# Nanobody mutations against a DUF3240 domain-containing protein

The target was a DUF3240 domain-containing protein from a Spirochaetaceae bacterium.

Target sequence: MDVTRTEIIANRALEEDIIERLREHGVPPLYTKVPAVHGAGSSGERHGDHVWPEENVLFLFYTDGAVARTIVDVVRSIKRQYPDTGVKLYQYQVDAIVL

Starting nanobody (VHH), numbered sequentially along the chain: QVQLVESGGGLVQAGGSLRLSCAASGRTVRIYAMGWFRQAQGKEREFVATIYRSDGTTYYTNSVKGRFTISRDDATNTVYLQMNSLKPEDTAIYYCAAKVLSPRTENSPANIKVYWGQGTQVTVSS

The predicted pose of the binder on its target:
Amino acid sequence: MDVTRTEIIANRALEEDIIERLREHGVPPLYTKVPAVHGAGSSGERHGDHVWPEENVLFLFYTDGAVARTIVDVVRSIKRQYPDTGVKLYQYQVDAIVL
Amino acid sequence: QVQLVESGGGLVQAGGSLRLSCAASGRTVRIYAMGWFRQAQGKEREFVATIYRSDGTTYYTNSVKGRFTISRDDATNTVYLQMNSLKPEDTAIYYCAAKVLSPRTENSPANIKVYWGQGTQVTVSS
Repeated sequence: MDVTRTEIIANRALEEDIIERLREHGVPPLYTKVPAVHGAGSSGERHGDHVWPEENVLFLFYTDGAVARTIVDVVRSIKRQYPDTGVKLYQYQVDAIVL
Repeated sequence: QVQLVESGGGLVQAGGSLRLSCAASGRTVRIYAMGWFRQAQGKEREFVATIYRSDGTTYYTNSVKGRFTISRDDATNTVYLQMNSLKPEDTAIYYCAAKVLSPRTENSPANIKVYWGQGTQVTVSS
């Protein structure tokens, strides 16, 4: 069976929208989530000293190609709705090893 | 629009405990994180603790770790701060805060907004 790994790196503000919309589009809730993901890259502006720590979340999906395409379409729609909130998506093929 | 109402502040002796509550209302938008900040007289407001709605993950500033516990009740949309082993240095106004992702409208872009409560005074006497 062909397996696609989909990685979504998103601001935690989008976390629940991603899960809910994927569920609504029939994507099985079989993923691994890694909270507390921090990247170097962009320094957001601080306003005063009251800084709420910024945090990303990483989702890992292992699915067939059809489900993987559905995930892409859902994340694209989220990105269009929230264009200034960070989300990135990467995909590649993997071998599922039967143990 | 989100309104936040804190309660539970007061005067306590060093070593004592207090429990702060913050009730959020105005459920037209999703609150994805809630937290507590504090501001001592003559100082800038500082982060104390946060809790994320999705999985209950918590974070604390170093000076309160092991003494303060943030928790929430999703049914009532209320967040709590249990403050144990209080020190005079914990004296401050404590503010509840909520992070919201507001969707795009015709008149504004989608963005992350932070709503603040009015604050509640905590005074720790030696």

All structures and binding outcomes here were computed, and none was checked by experiment.

Trial 1. With p.Tyr32Asn and p.Ser54Asn installed, the nanobody was predicted to bind less well than the starting design, which remained the running best. In CDR1, Tyr32 had rested against target Arg12 and Ala13, whereas Asn32 reached only Ala13, hydrogen-bonding to its backbone. In CDR2, Asn54 kept serine's hydrogen bond to target Glu15 but lost the one to Arg12. A looser hold on Arg12 may have been the cost, although binder Thr57 gained a hydrogen bond to it.

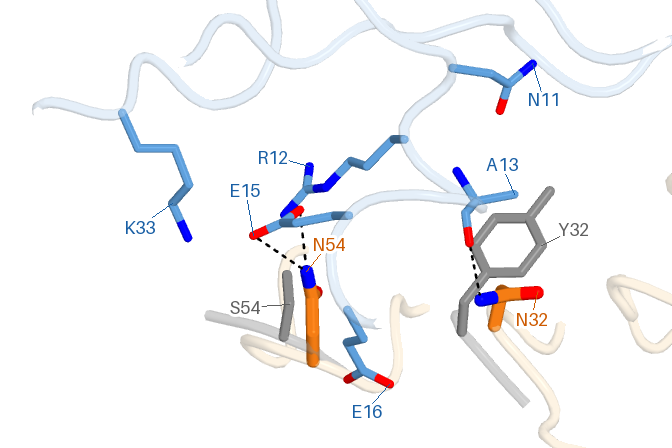
Binder p.Ser54Asn and p.Tyr32Asn beside target Arg12, Ala13, Glu15 and Glu16, with old side chains gray, new ones orange and target residues blue. Only one of the repeated predictions is pictured each time, with dashes for its possible hydrogen bonds; a bond that most other predictions lack is treated as absent in the text.

Trial 2. For this binder, p.Leu101Val and p.Asn111Glu in CDR3 helped predicted binding, and both entered the running best. The shorter Val101 retained leucine's contacts with target Ala13 and Tyr82 but not Leu14, while position 111 had no stable partner before or after. Binder Pro103 gained contact with target Gln81, and binder Arg104 formed a backbone-to-backbone hydrogen bond with it, suggesting a better-seated loop.

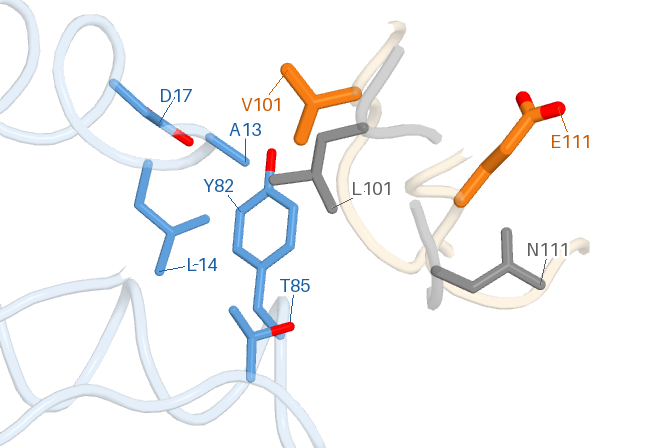
Binder p.Leu101Val and p.Asn111Glu, with target Ala13, Leu14 and Tyr82.

Trial 3. The mutations p.Thr50Ile, p.Pro103Ser and p.Arg104His brought a large predicted loss in complex formation and were dropped. In CDR2, Ile50 still touched target Trp52 but lacked the hydroxyl to hydrogen-bond with it. Ser103 lost proline's contacts with target Gln81 and Tyr82, and His104 only grazed Gln81, where arginine had bonded to the backbone of Arg80 and Gln81. Damage at either site could have been responsible.

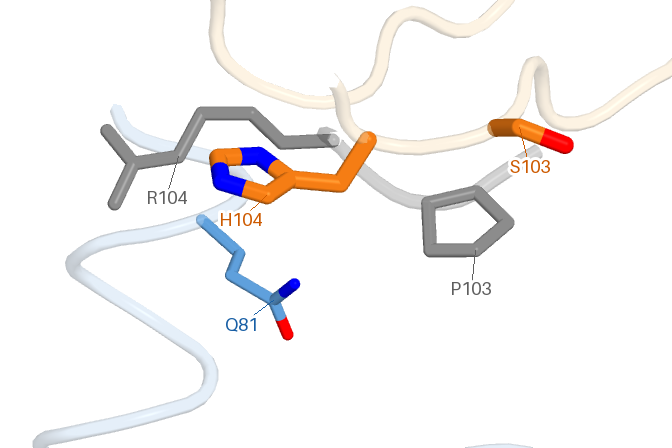
Binder p.Arg104His and p.Pro103Ser near target Gln81, with the old binder laid onto the new pose.

Trial 4. The p.Thr57Ser and p.Lys99Arg variant's modelled engagement with the target stayed about level, and the running best was unchanged. Ser57 in CDR2 preserved the hydroxyl and the hydrogen bond to target Arg12. Arg99 in CDR3 lay against target Trp52 as lysine had, and traded a hydrogen bond to the Pro53 backbone for salt bridges with Asp49 and Glu54, without evident net benefit.

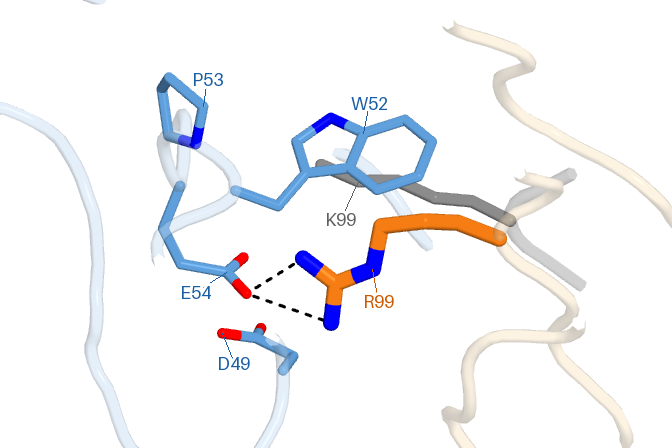
Binder p.Lys99Arg among target Asp49, Trp52, Pro53 and Glu54.

Trial 5. When the binder took on p.Ile112Phe and p.Val114Trp in CDR3, the result was a loss of predicted binding, and neither was kept. Phe112 added target Glu45 to the existing Ala13 and Thr85 contacts, and Trp114 added target His47 and His50 to Trp52. However, binder Tyr32 came away from target Arg12, and packing around target Glu16 loosened. The bulky rings may have shifted the binder.

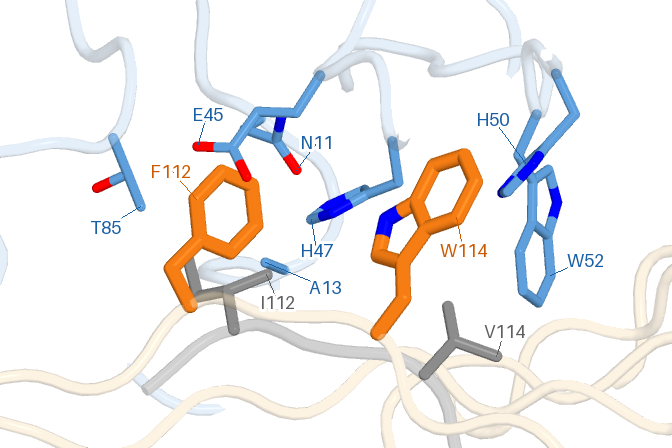
Binder p.Ile112Phe and p.Val114Trp, with target Ala13, Glu45, His47, His50, Trp52 and Thr85.

Trial 6. With p.Tyr32Gly, p.Arg53Asp and p.Arg104Gln installed, the nanobody was predicted to be a far poorer binder and was set aside. It could not be placed reliably on the target, so only the old contacts offered clues. Glycine removed the ring that had met target Arg12 and Ala13, aspartate reversed a CDR2 charge paired with target Glu16, and glutamine replaced the arginine lying along target Arg80, Gln81 and Pro83.

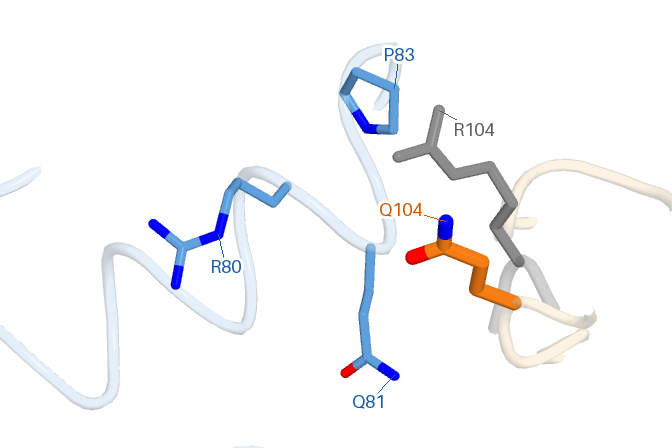
Binder p.Arg104Gln, with target Arg80, Gln81 and Pro83.

Trial 7. For this binder, p.Val29Ser and p.Lys99Arg improved predicted binding, and both were carried forward. Position 29 in CDR1 made no lasting target contact in either form. Arg99 stayed against target Trp52 and exchanged lysine's bond to the Pro53 backbone for a salt bridge with Glu54. Binder Arg30 gained a hydrogen bond to target Tyr82 while losing salt bridges to Glu16 and Glu20. Because Arg99 also appeared in the neutral trial 4, the accompanying mutation seemed to matter, with Ser29 perhaps acting through CDR1 shape.

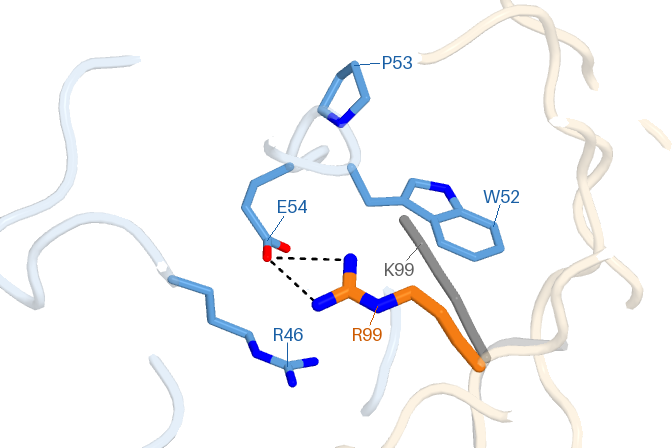
Binder p.Lys99Arg beside target Arg46, Trp52, Pro53 and Glu54.

Trial 8. The consequence of p.Arg30Ile and p.Thr57Tyr for complex formation was a predicted loss, so the running best stood. Ile30 gave up arginine's salt bridge to target Asp17 and hydrogen bond to Tyr82. Tyr57 kept contact with target Pro35 and reached Ala36, but lost threonine's hydrogen bond to Arg12. Extra packing apparently did not repay the missing polar interactions.

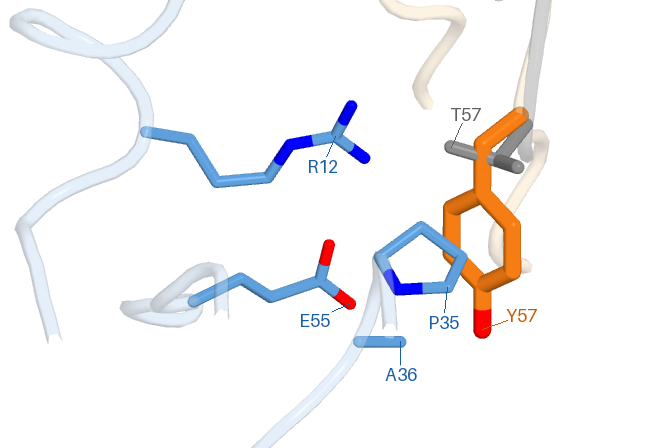
Binder p.Thr57Tyr near target Arg12, Pro35 and Ala36.

Trial 9. The p.Ile31Thr, p.Gly56Ser and p.Ser102His variant's predicted engagement with the target strengthened, making it the running best. Positions 31 in CDR1 and 56 in CDR2 had no persistent target partners before or after, and His102 in CDR3 only brushed target Tyr82, as serine had. The contacts did not explain the gain.

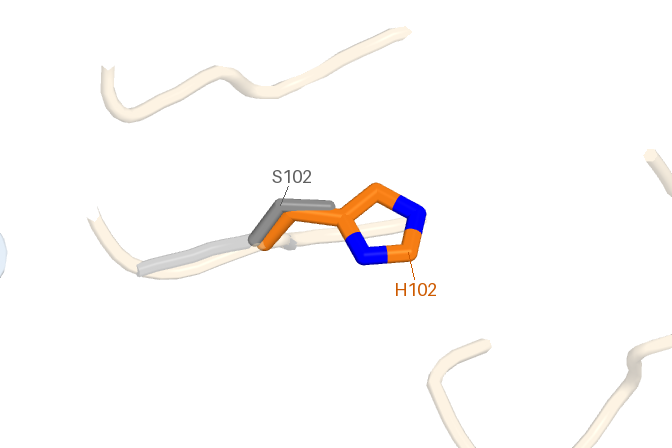
Binder p.Ser102His, with no target residue near enough to be drawn.

Trial 10. When the binder took on p.Arg99Leu and p.Pro103Lys, predicted binding fell sharply, and both were discarded. Leu99 touched target Trp52 and His47 but could not form the salt bridge to Glu54. Lys103 kept target Tyr82, lost Gln81 and brought its positive charge close to Arg21. Lost attraction and new repulsion may both have contributed.

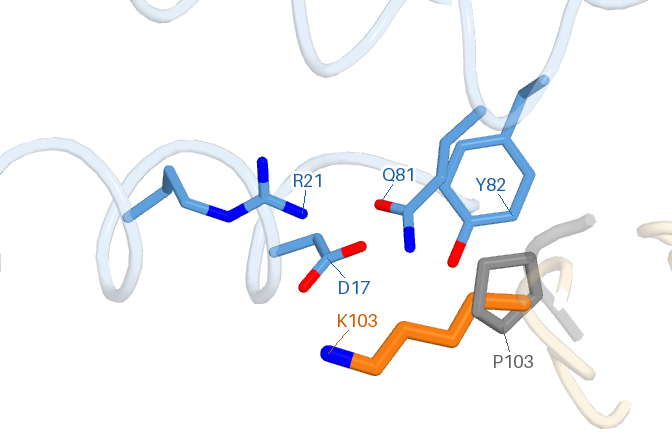
Binder p.Pro103Lys among target Asp17, Arg21, Gln81 and Tyr82.

Trial 11. With p.Arg99Phe and p.Ala110Met installed, the nanobody was modelled as a much weaker binder and was not retained. Phe99 preserved contact with target Trp52 but forfeited the Glu54 salt bridge. In CDR3, Met110 lost the contact that the small alanine had made with target Tyr82. The hydrogen bond from binder Thr50 to target Trp52 also disappeared, and a new salt bridge from binder Arg104 to target Asp84 apparently could not compensate.

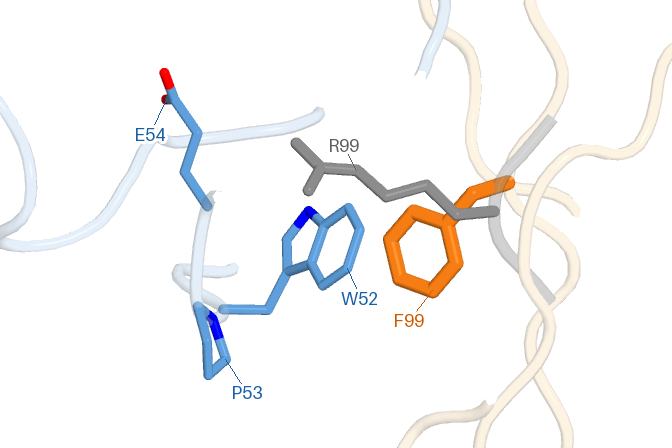
Binder p.Arg99Phe beside target Trp52, Pro53 and Glu54.

Trial 12. For this binder, p.Tyr32Met and p.Thr50Leu greatly hindered predicted binding, leaving the running best in place. Met32 held target Ala13 but not Arg12, and Leu50 met target Trp52 and Pro53 without threonine's hydrogen bond. Together with trials 1 and 3, this suggested that the ring at 32 and the hydroxyl at 50 were hard to replace.

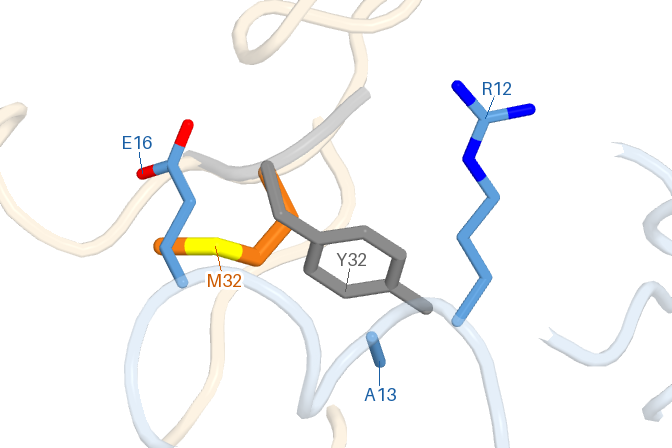
Binder p.Tyr32Met near target Arg12, Ala13 and Glu16.

Trial 13. The mutations p.Tyr52Arg and p.Arg99Gln produced a large computed loss in complex formation and were dropped. No dependable bound arrangement emerged. Binder Tyr52 in CDR2 had lain against target Arg12 and Glu55, so an arginine there may have been repelled by Arg12. Neutral Gln99 could not have reproduced the salt bridge to target Glu54.

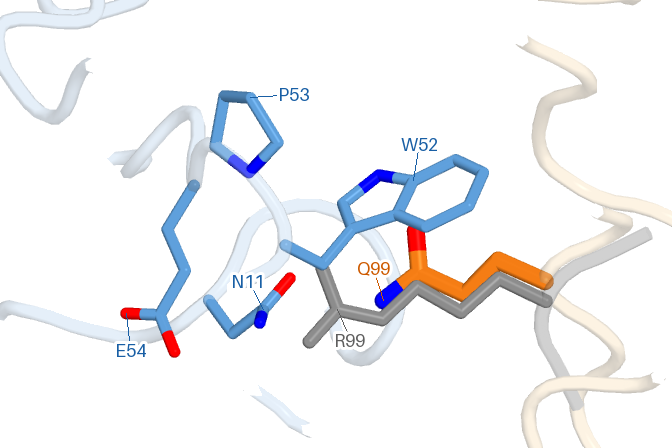
Binder p.Arg99Gln, with target Asn11, Trp52, Pro53 and Glu54.

Trial 14. The p.Val101Leu, p.His102Ser and p.Val114Ser variant's predicted engagement faded greatly, and the running best held. Positions 101 and 102 returned to their starting residues, with 101 still against target Ala13 and Tyr82 and 102 still skimming Tyr82. Ser114 made only glancing contact with target Asp49 and Trp52, where valine had sat against the tryptophan. Binder Thr50 lost its hydrogen bond and binder Pro103 its packing, suggesting a disturbance beyond the mutated sites.

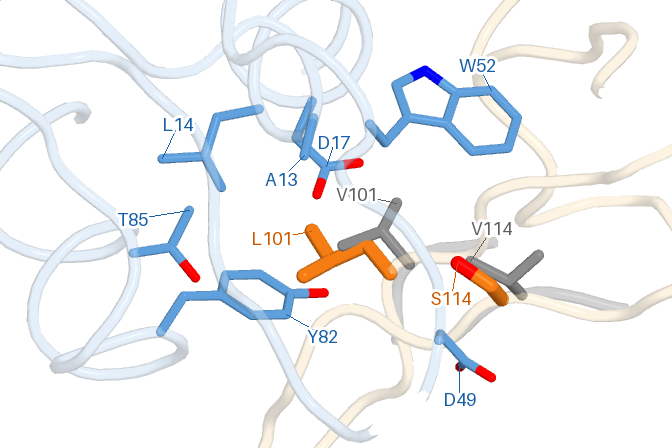
Binder p.Val101Leu and p.Val114Ser, with target Ala13, Asp49, Trp52 and Tyr82.

Trial 15. When the binder took on p.Arg104Tyr, p.Ile112Asn and p.Val114Leu, the result was weaker predicted binding, and none was kept. Tyr104 maintained the backbone pairing with target Gln81 but lost arginine's hydrogen bond to the Arg80 backbone. Polar Asn112 scarcely reached target Ala13, which isoleucine had covered, while Leu114 kept valine's contact with target Trp52. The losses at 104 and 112 seemed the likelier causes.

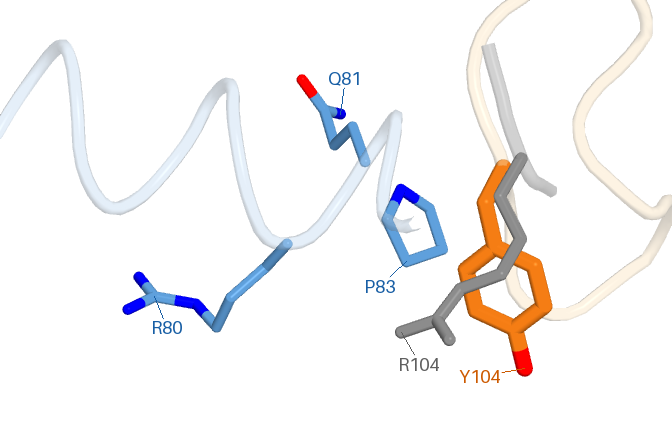
Binder p.Arg104Tyr beside target Arg80, Gln81 and Pro83.

Trial 16. With p.Ala97Val and p.Pro103Tyr installed in CDR3, the nanobody was predicted to bind far less well and was set aside. Val97 touched target Trp52 as alanine had, but binder Thr50 lost contact with that ring, possibly through crowding. Tyr103 left target Gln81 and Tyr82 to hydrogen-bond with Asp17 and Arg21, and removing proline may also have altered the loop's shape.

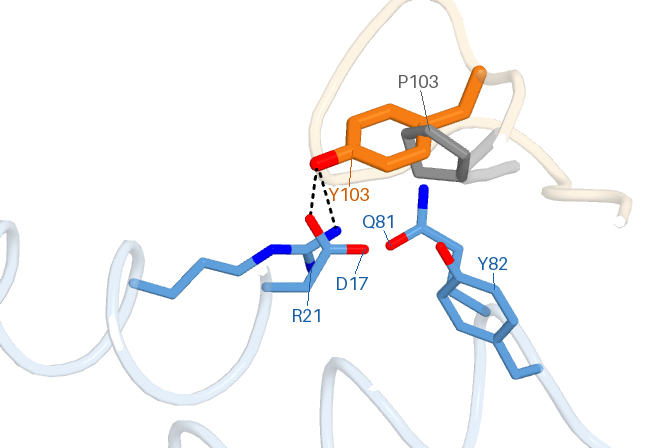
Binder p.Pro103Tyr among target Asp17, Arg21, Gln81 and Tyr82, with the old binder laid onto the new pose.

Trial 17. For this binder, p.Tyr52Trp and p.Ser54Glu hindered predicted binding and were not adopted. The binder's new tryptophan kept tyrosine's contacts with target Arg12 and Glu55. Its new glutamate gained a salt bridge to target Lys33 but lost serine's hydrogen bonds to Arg12, Glu15 and Glu16. It also sat near the like-charged Glu15, which was probably unfavorable.

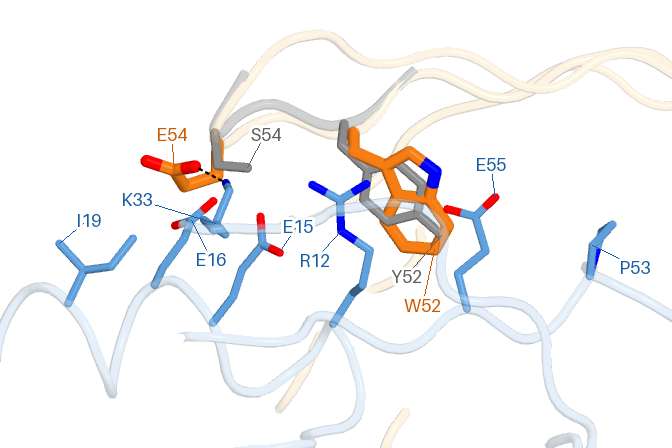
Binder p.Ser54Glu and p.Tyr52Trp, with target Arg12, Glu15, Glu16, Lys33 and Glu55.

Trial 18. The consequence of p.Arg30Asn, p.Ser54Arg and p.Arg99Ile for complex formation was a large predicted loss, and all were dropped. The complex could not be modelled with confidence. The mutations removed the charges that had paired with target Asp17 and Glu54 and put a long side chain where serine had fitted among target Arg12, Glu15 and Glu16. Any of these might have contributed.

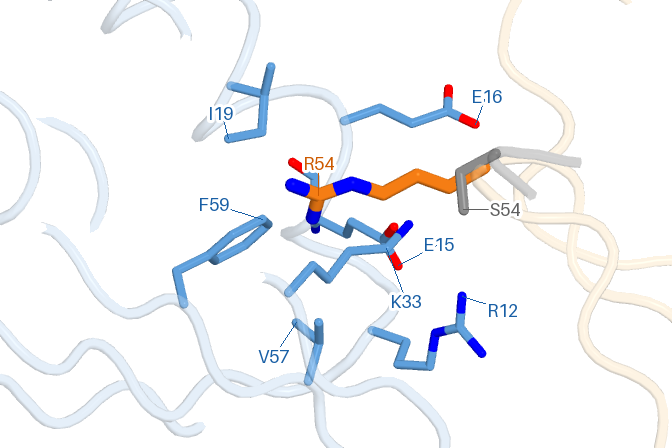
Binder p.Ser54Arg near target Arg12, Glu15, Glu16 and Lys33, with the variant laid onto the earlier design's pose.

The best design overall came from trial 9 and was predicted to bind far better than the start, with a confidently modelled interface. It carried p.Val29Ser, p.Ile31Thr, p.Gly56Ser, p.Lys99Arg, p.Leu101Val, p.Ser102His and p.Asn111Glu.

Final sequence: QVQLVESGGGLVQAGGSLRLSCAASGRTSRTYAMGWFRQAQGKEREFVATIYRSDSTTYYTNSVKGRFTISRDDATNTVYLQMNSLKPEDTAIYYCAARVVHPRTENSPAEIKVYWGQGTQVTVSS

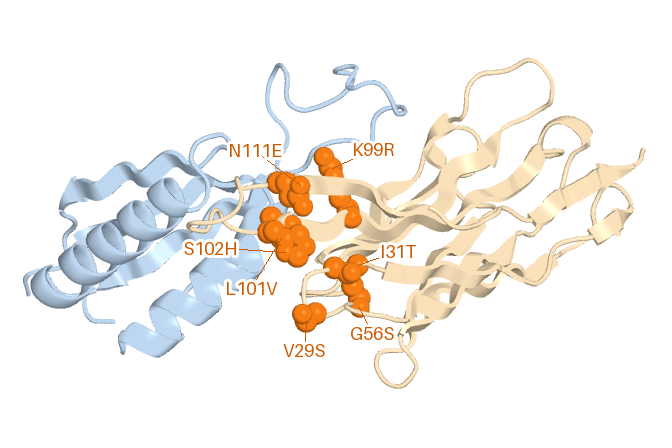
The whole final complex, with the target pale blue, the binder pale orange and side chains that differ from the start shown as orange spheres.

Because mutations always came in groups, preferences at single positions remained inferences. The predictions favored a close fit around target Trp52, supplied by binder framework Phe37, a small Ala97, a hydrophobic Val114 and the hydroxyl of Thr50. Every variant seen to lose the Thr50 hydrogen bond fared far worse. At binder position 99 they favored a long, positive side chain, with arginine both lying against target Trp52 and pairing with Glu54.

Along the target helix from Arg12 to Asp17, the predictions favored aromatic binder residues at 32 and 52, small hydroxyl side chains at 54 and 57, and complementary charges. Binder Arg30 faced target Asp17, binder Arg53 faced target Glu16, and the never-mutated binder Asp55 faced target Arg12 and Lys33. Around target Ala13 and Arg80 to Tyr82, they favored compact nonpolar binder residues (Val101, Pro103, Ala110 and Ile112), with Arg104 bonding to the target backbone.

The predictions disfavored variants that neutralized binder position 99, replaced Pro103, exchanged hydrogen-bonding groups for hydrophobic bulk, put large rings at 112 and 114, or added like charges beside target Glu15 or Arg21. They favored leaving this core intact, with conservative changes within the interface and the remaining changes at positions with little or no target contact.